The target is a DUF4625 domain-containing protein from Bacteroidales.

Target sequence: MLVSCDKDEKADVTKPEIKLNAPKEGAVLKIGDKHGVHFDMDLSDDVMLKSYLIEIHSNFDNHTHTKSGDGTVAFSFKKSYDVSGKKNAHIHHHDIQIPENATPGKYHLMVYCTDAAGNEQRIPERNIVLSKDAPDHDGHHHEH

Starting nanobody, numbered sequentially along the chain: EVQLVESGGGLVQAGGSLRLSCVASGITSENLIIAWYRQPPGNERDWVATIAHEFKAYADSVKGRFTVSRDNAKNTLYLQMNSLEPEDTATYYCWDLRRKIWGQGTLVTVSS

Structure prediction before any mutation:
Amino acid sequence: MLVSCDKDEKADVTKPEIKLNAPKEGAVLKIGDKHGVHFDMDLSDDVMLKSYLIEIHSNFDNHTHTKSGDGTVAFSFKKSYDVSGKKNAHIHHHDIQIPENATPGKYHLMVYCTDAAGNEQRIPERNIVLSKDAPDHDGHHHEH
Amino acid sequence: EVQLVESGGGLVQAGGSLRLSCVASGITSENLIIAWYRQPPGNERDWVATIAHEFKAYADSVKGRFTVSRDNAKNTLYLQMNSLEPEDTATYYCWDLRRKIWGQGTLVTVSS
Repeated sequence: MLVSCDKDEKADVTKPEIKLNAPKEGAVLKIGDKHGVHFDMDLSDDVMLKSYLIEIHSNFDNHTHTKSGDGTVAFSFKKSYDVSGKKNAHIHHHDIQIPENATPGKYHLMVYCTDAAGNEQRIPERNIVLSKDAPDHDGHHHEH
Repeated sequence: EVQLVESGGGLVQAGGSLRLSCVASGITSENLIIAWYRQPPGNERDWVATIAHEFKAYADSVKGRFTVSRDNAKNTLYLQMNSLEPEDTATYYCWDLRRKIWGQGTLVTVSS
């Protein structure tokens, strides 16, 4: 019987790795912050990365608005980013902008990462909180 | 000067309940946005819950068991903890989001 080292020849089934450093679980992010959301993440793959996707959608608890009527709109975000040609990537940007009319409350943040072989990793849903009363991201001087 | 003082920690049997208090001074509790954090022994501080003007939010690990509330007459914010598990053992802190001020912490120990 000619048996090589391994019975399964689906060689690259290893998913990429994601370490989402910011926003942290429960982070409170200011609605309308012109600097954008501090996003910091490390990606790695044993062969080659391809892309990552950021997705945000509402996850309101029963204590916030039951219906829109206050002039706000539930925020959503979905965008893919290219990291092809790298085995490791350190991601740091402020591309996510929360508009002034975003509904305050709890949101889920998801990150997916796909390698060049098509394997996909995702993080567990990360809870973030959008608030008009959070301090500015870059530490503007206090007012009021 | 704004200060936050936590209290109500102690030793409790698994399955039991405990209510933590965060008493504010130097500002009225109605003007606070407070997050509760906990630090298990030897670990980082983990987010537990947030209470703001228009909403409450909870970490998935405590949702359905923990409730935040505010009593403005007593200038106090509460964390009601039900169905406690040994994994809930930690020092619990209240955190003033806007002023970035921690309280001193109150220890909760849940015995099996």

All structures and binding outcomes here are computed predictions, and none comes from an experiment.

What does the replacement p.Glu54Asn do in the binder's CDR2?

Result: Predicted binding is weaker than for the starting design. Glu54 only grazes the target's Thr64, His65 and Pro104, and the shorter, neutral Asn leaves the binder without a reliable placement. Such faint contacts do not explain the loss.

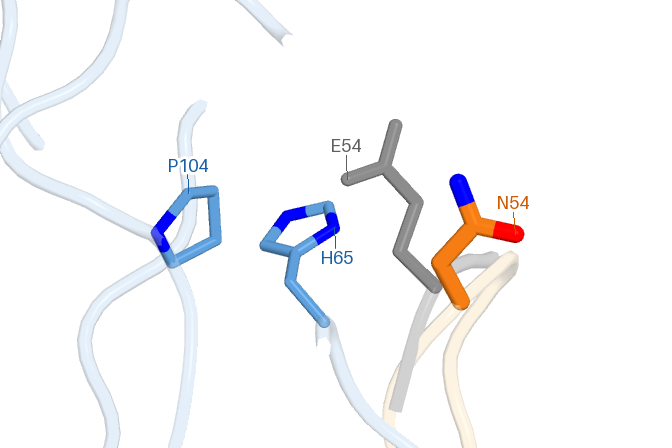
The replacement p.Glu54Asn, laid onto the earlier pose near His65 and Pro104, with the old side chain gray, the new one orange and target residues blue. Each close-up shows one of several predicted models, with close polar atoms joined by dashes; the text counts only contacts that most of the models share.

How does p.His53Gly, next door in CDR2, fare?

Result: It weakens predicted binding. His53 has no lasting contact with the target, yet with Gly the docking becomes uncertain. Glycine's flexibility may loosen the loop.

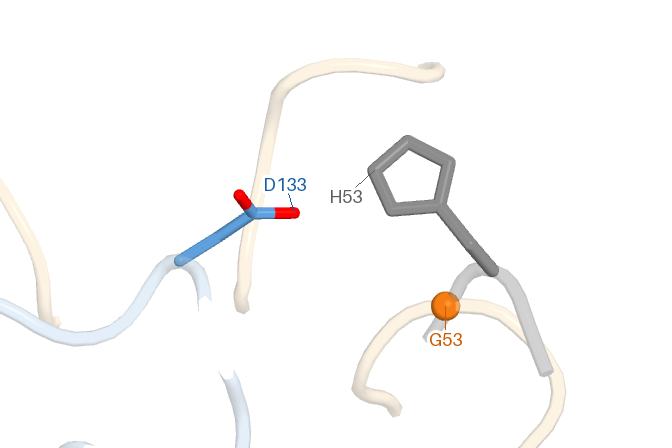
The replacement p.His53Gly near the target's Asp133.

What about p.Phe55Tyr with p.Tyr58Ser, both in CDR2?

Result: The pair gives weaker predicted binding. Phe55 rests against the target's Pro104, Gly105, Val129 and Ser131, while Tyr58 makes a backbone hydrogen bond with its Lys106. The candidate has no dependable pose. An added hydroxyl may suit that largely nonpolar patch poorly, but either replacement could be responsible.

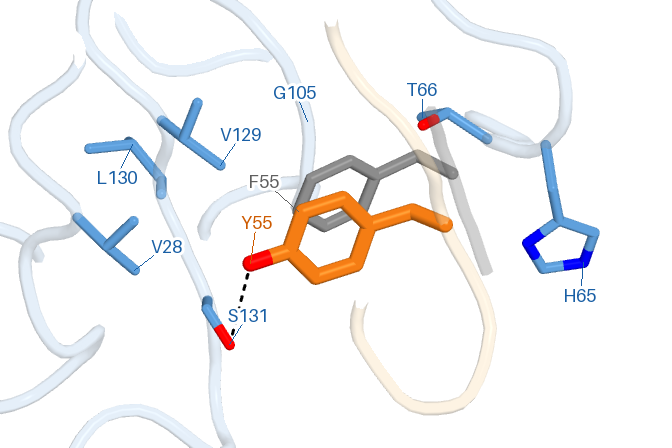
The replacement p.Phe55Tyr, with target residues including Gly105, Val129 and Ser131.

What happens with p.Thr50Ser in CDR2?

Result: Predicted binding weakens. Thr50 brushes the target's Val28, whereas the Ser candidate cannot be placed with confidence. The missing methyl group may help shape this part of the binder.

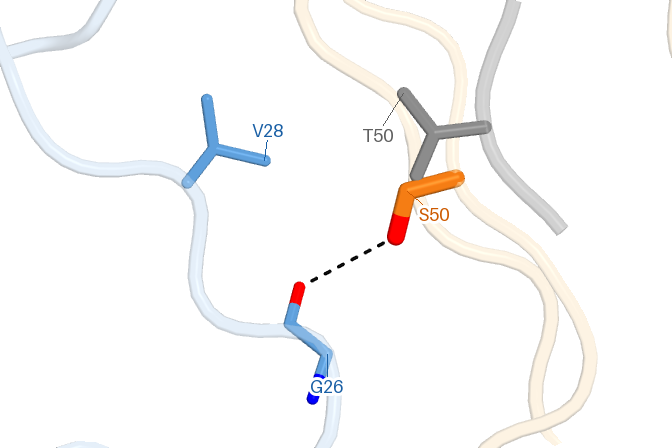
The replacement p.Thr50Ser near the target's Gly26 and Val28.

How does p.Lys56His in CDR2 combine with p.Arg98Tyr in CDR3?

Result: This candidate is predicted to bind more weakly. Lys56 makes no regular contact, but Arg98 lies against the target's Asp133 and hydrogen-bonds to its backbone. No convincing complex emerges afterwards. Losing a positive side chain beside an acidic loop is a plausible cause, though it is not tested alone.

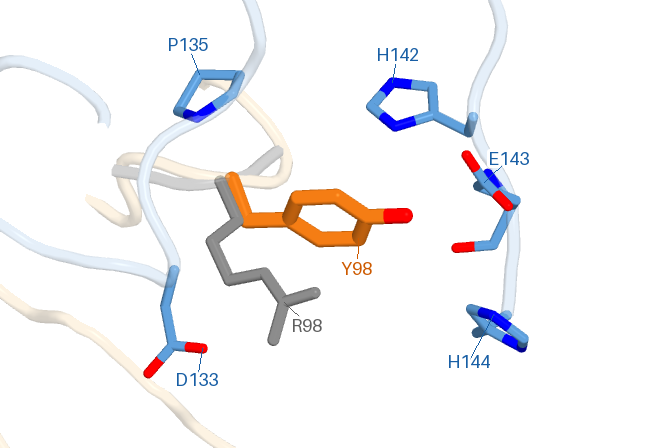
The replacement p.Arg98Tyr, laid onto the earlier pose near the target's Asp133 and Pro135.

What follows from p.Glu54Asp with p.Lys56Leu in CDR2?

Result: Predicted binding is weaker. Glu54 meets the target only lightly and Lys56 has no stable partner, so their contacts say little about why the pose becomes unreliable. Asp keeps the charge but, like Asn, is shorter, so length may matter at position 54. Leu56 could also contribute.

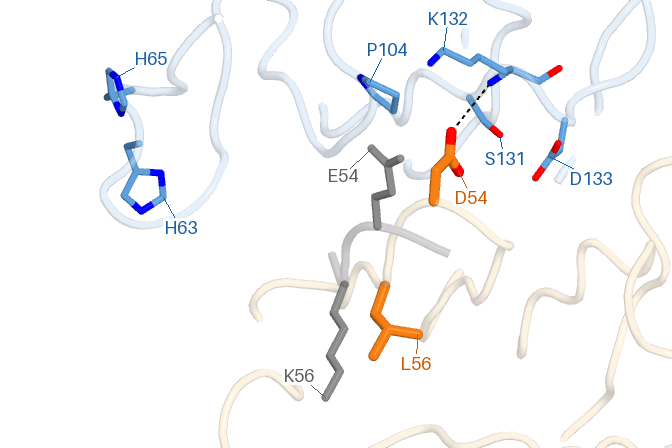
The replacements p.Glu54Asp and p.Lys56Leu, with target residues including His65, Pro104 and Ser131.

What do p.Leu97Tyr and p.Lys100Arg do in CDR3?

Result: Predicted binding is stronger, and this becomes the best design so far. Tyr97 keeps Leu's contact with the target's Val28 and adds a hydrogen bond to the backbone of its Gly26. Position 100 trades a glancing contact with the target's Pro135 for one with its Glu143. A ring with a polar tip seems suited to a site offering both a nonpolar side chain and exposed backbone, but the credit belongs to the pair.

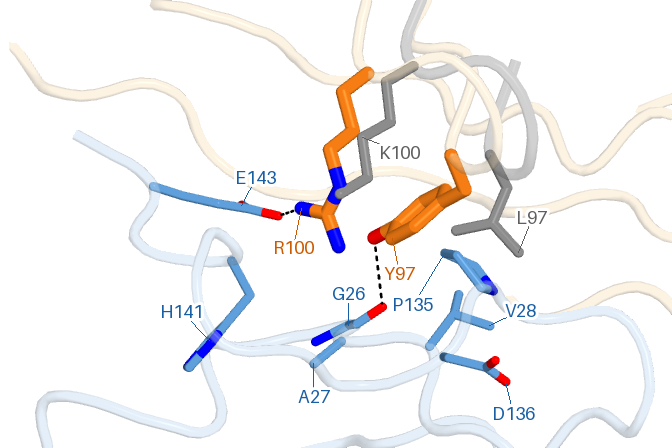
The replacements p.Leu97Tyr and p.Lys100Arg, with target residues including Gly26, Val28, Pro135 and Glu143.

Starting from that design, what is the effect of p.Arg100Asn?

Result: Predicted binding is far weaker. Arg100 only skims the target's Glu143, yet with Asn the binder finds no trustworthy pose. A long, positive side chain may matter near this acidic stretch even without close contact.

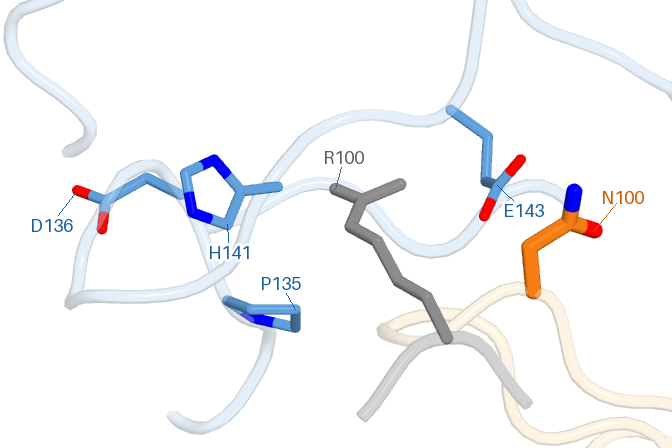
The replacement p.Arg100Asn near the target's Pro135, Asp136 and Glu143.

What comes of p.Thr50Lys with p.Tyr58Phe in CDR2?

Result: The prediction is for much weaker binding. Thr50 lightly meets the target's Gly26 and Val28, and Tyr58 its Lys106, while the candidate's placement is uncertain. A long, charged Lys may fit badly beside nonpolar Val28, although the lost hydroxyl at position 58 cannot be ruled out.

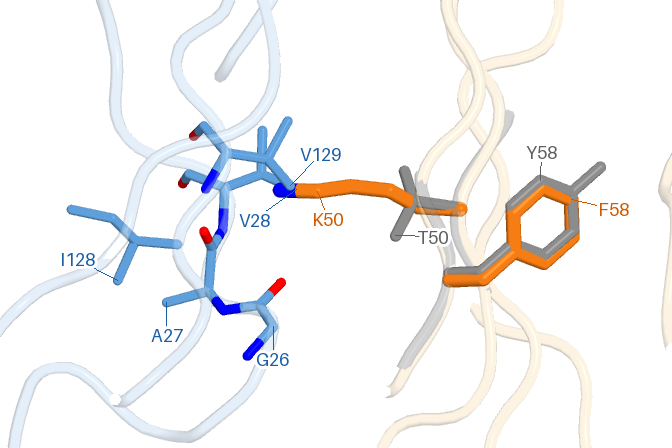
The replacements p.Thr50Lys and p.Tyr58Phe, laid onto the earlier pose, with target residues including Gly26, Val28 and Val129.

How does the binder respond to p.Phe55Ile in CDR2?

Result: Predicted binding is far stronger, making this the best design so far. Ile55 retains the contacts with the target's Pro104, Gly105 and Val129 but gives up Ser131, and the pose shifts. His53 now leans on the target's Asp133, and Arg100 hydrogen-bonds to the backbone of its Asp136. Glu54 loses a hydrogen bond to the target's Ser131 but also escapes the like charge of its Asp133. The smaller, branched side chain probably lets the whole binder settle more comfortably.

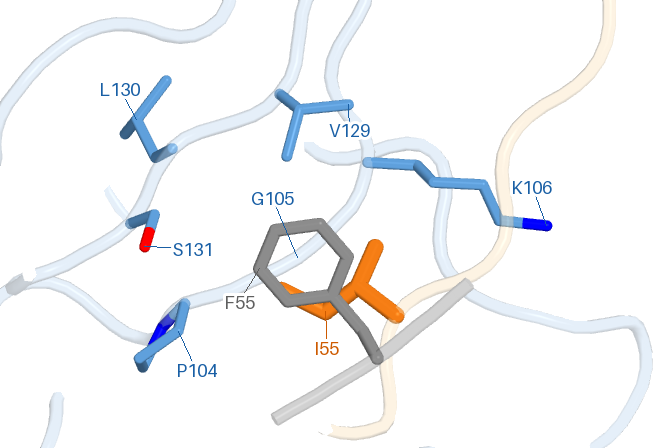
The replacement p.Phe55Ile among target residues including Pro104, Gly105, Val129 and Ser131.

What do p.Leu32Ala and p.Ile34Leu do in CDR1?

Result: They strengthen predicted binding and are carried forward in the best design so far. Neither position holds a contact with the target before or after, and His53 stops nestling against the target's Asp133. The contacts do not explain the gain, which may come from how the pair positions the intervening Ile33.

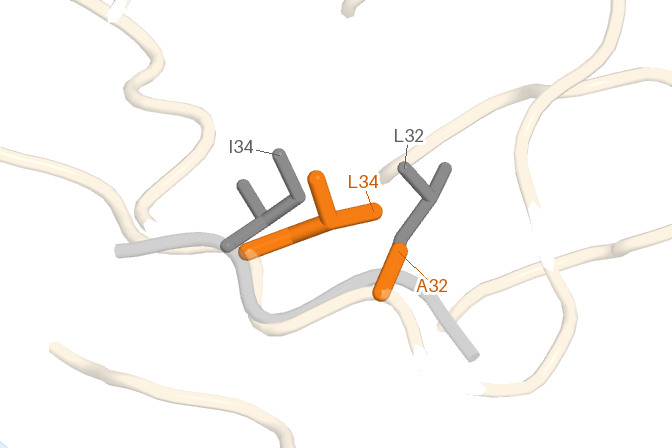
The replacements p.Leu32Ala and p.Ile34Leu, with no target residue near enough to draw.

How does p.Thr50Leu in CDR2 compare?

Result: Predicted binding is weaker. Leu50 presses against the target's Val129, in place of Thr's light touch on its Gly26 and Val28. Since the smaller Ser also does worse, this position may need Thr's compact, branched shape more than an added contact.

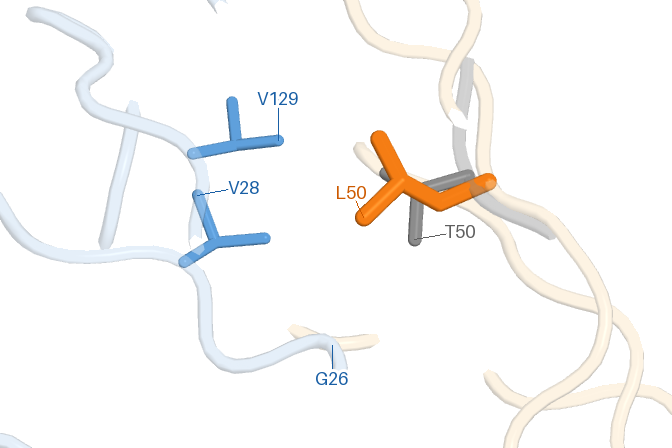
The replacement p.Thr50Leu near the target's Gly26, Val28 and Val129.

What about p.Ile33Asn in CDR1 with p.Ile55Trp in CDR2?

Result: Much weaker binding is predicted. Ile33 sits against the target's Val28, Asp133 and Ala134, and Ile55 against its Pro104 and Gly105. With both replaced, no well-defined complex is found. Asn removes nonpolar surface and Trp adds bulk, and either could upset the fit.

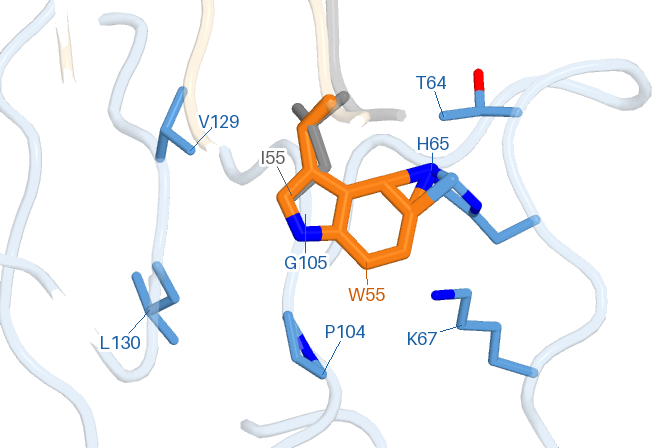
The replacement p.Ile55Trp, with target residues including Pro104, Gly105 and Val129.

What is the effect of p.Lys56Arg in CDR2?

Result: Predicted binding is essentially unchanged, and Lys stays. Both side chains are long and positive and only graze the target's Lys106, so the exchange probably alters little.

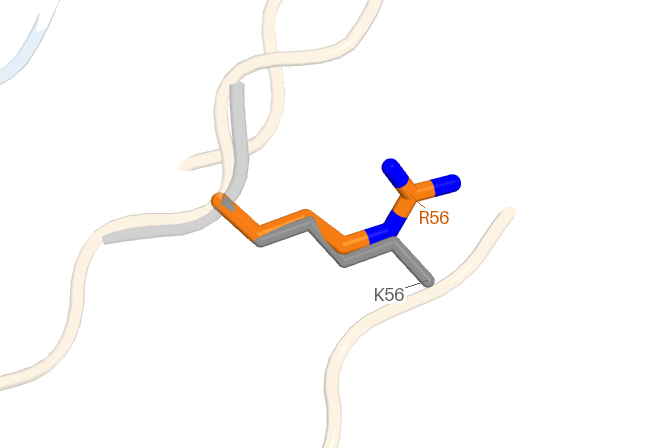
The replacement p.Lys56Arg, with no target residue close enough to be shown.

How do p.His53Arg and p.Ala57Thr fare in CDR2?

Result: Together they weaken predicted binding. The hydrogen bond His53 now makes to the target's Asp133 becomes a salt bridge with Arg. Thr57 keeps Ala's contact with the target's Lys106 and also reaches its Val129. These apparent gains leave the loss unexplained, though either larger side chain might strain the fit.

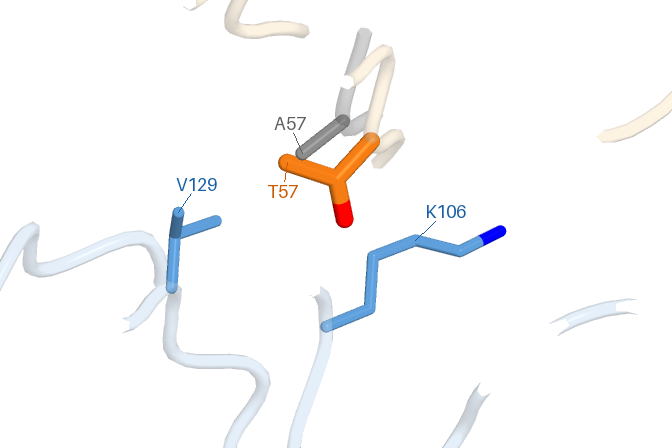
The replacement p.Ala57Thr beside the target's Lys106 and Val129.

What does p.Ile33Tyr do in CDR1?

Result: Predicted binding is weaker. Tyr33 keeps Ile's contacts, extends to the target's Ser131 and Pro135, and hydrogen-bonds to its Ser131, Asp133 and the backbone of Ala134. Arg98 also gains contact with the target's Pro135. However, the binder's Asn31 leaves the target's Asp133, and framework Asp60 loses its hydrogen bond to the target's Asn127. The ring may gain local contacts at the expense of the wider fit.

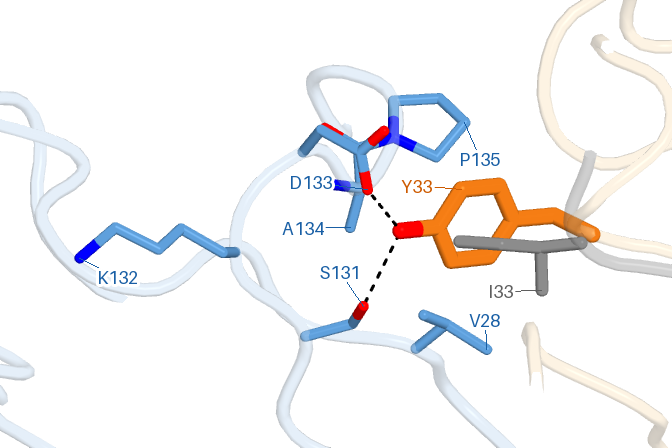
The replacement p.Ile33Tyr, with target residues including Val28, Ser131, Asp133 and Ala134.

What happens with p.Tyr58Glu in CDR2 and p.Tyr97Phe in CDR3?

Result: Predicted binding stays about the same, so neither is kept. Glu58 loses Tyr's faint contact with the target's Asn127. Phe97 still lies against the target's Val28 but cannot hydrogen-bond to its Gly26. That bond may be dispensable, unless Glu58 offsets its loss.

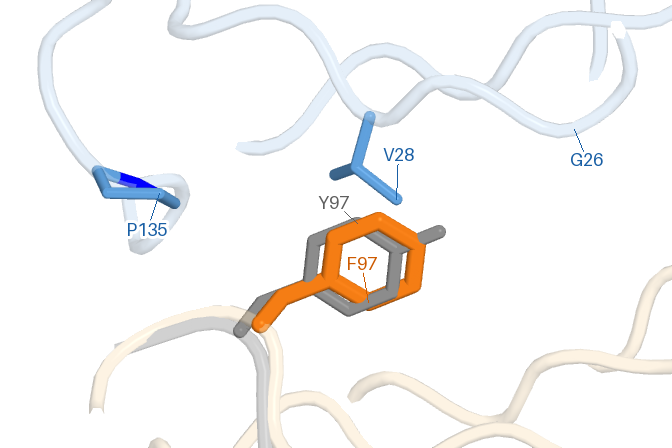
The replacement p.Tyr97Phe near the target's Gly26, Val28 and Pro135.

The best design overall carries p.Leu32Ala, p.Ile34Leu, p.Phe55Ile, p.Leu97Tyr and p.Lys100Arg. Its interface is confidently modelled, and its predicted binding is far stronger than at the start.

Final sequence: EVQLVESGGGLVQAGGSLRLSCVASGITSENAILAWYRQPPGNERDWVATIAHEIKAYADSVKGRFTVSRDNAKNTLYLQMNSLEPEDTATYYCWDYRRRIWGQGTLVTVSS

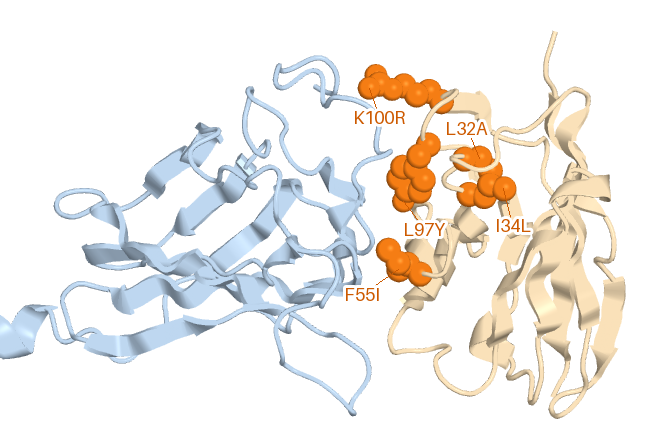
The final complex, with the target pale blue, the binder pale orange and side chains that differ from the start as orange spheres.

Against this target, the predictions favor nonpolar side chains of well-matched size: Ile55 on the target's Pro104 and Gly105, and Ile33 with an aromatic residue at 97 on its Val28. The binder's Ala57 meets the target's Lys106, while framework Trp47 covers its Glu25, Gly26 and Asn127, and Asp60 hydrogen-bonds to that Asn127.

Along the target's acidic loop, they favor polar and positive partners: Asn31, His53 and Arg98 at its Asp133, and Arg100 at the backbone of its Asp136. Behind these contacts, they favor keeping Thr50 and the Ala32 and Leu34 pair.

They disfavor aromatic bulk at binder positions 33 and 55, Gly at 53, shorter side chains at 54, and a short, neutral residue at 100. Added contacts can accompany weaker predicted binding, so the predictions favor a good overall fit above any one new bond.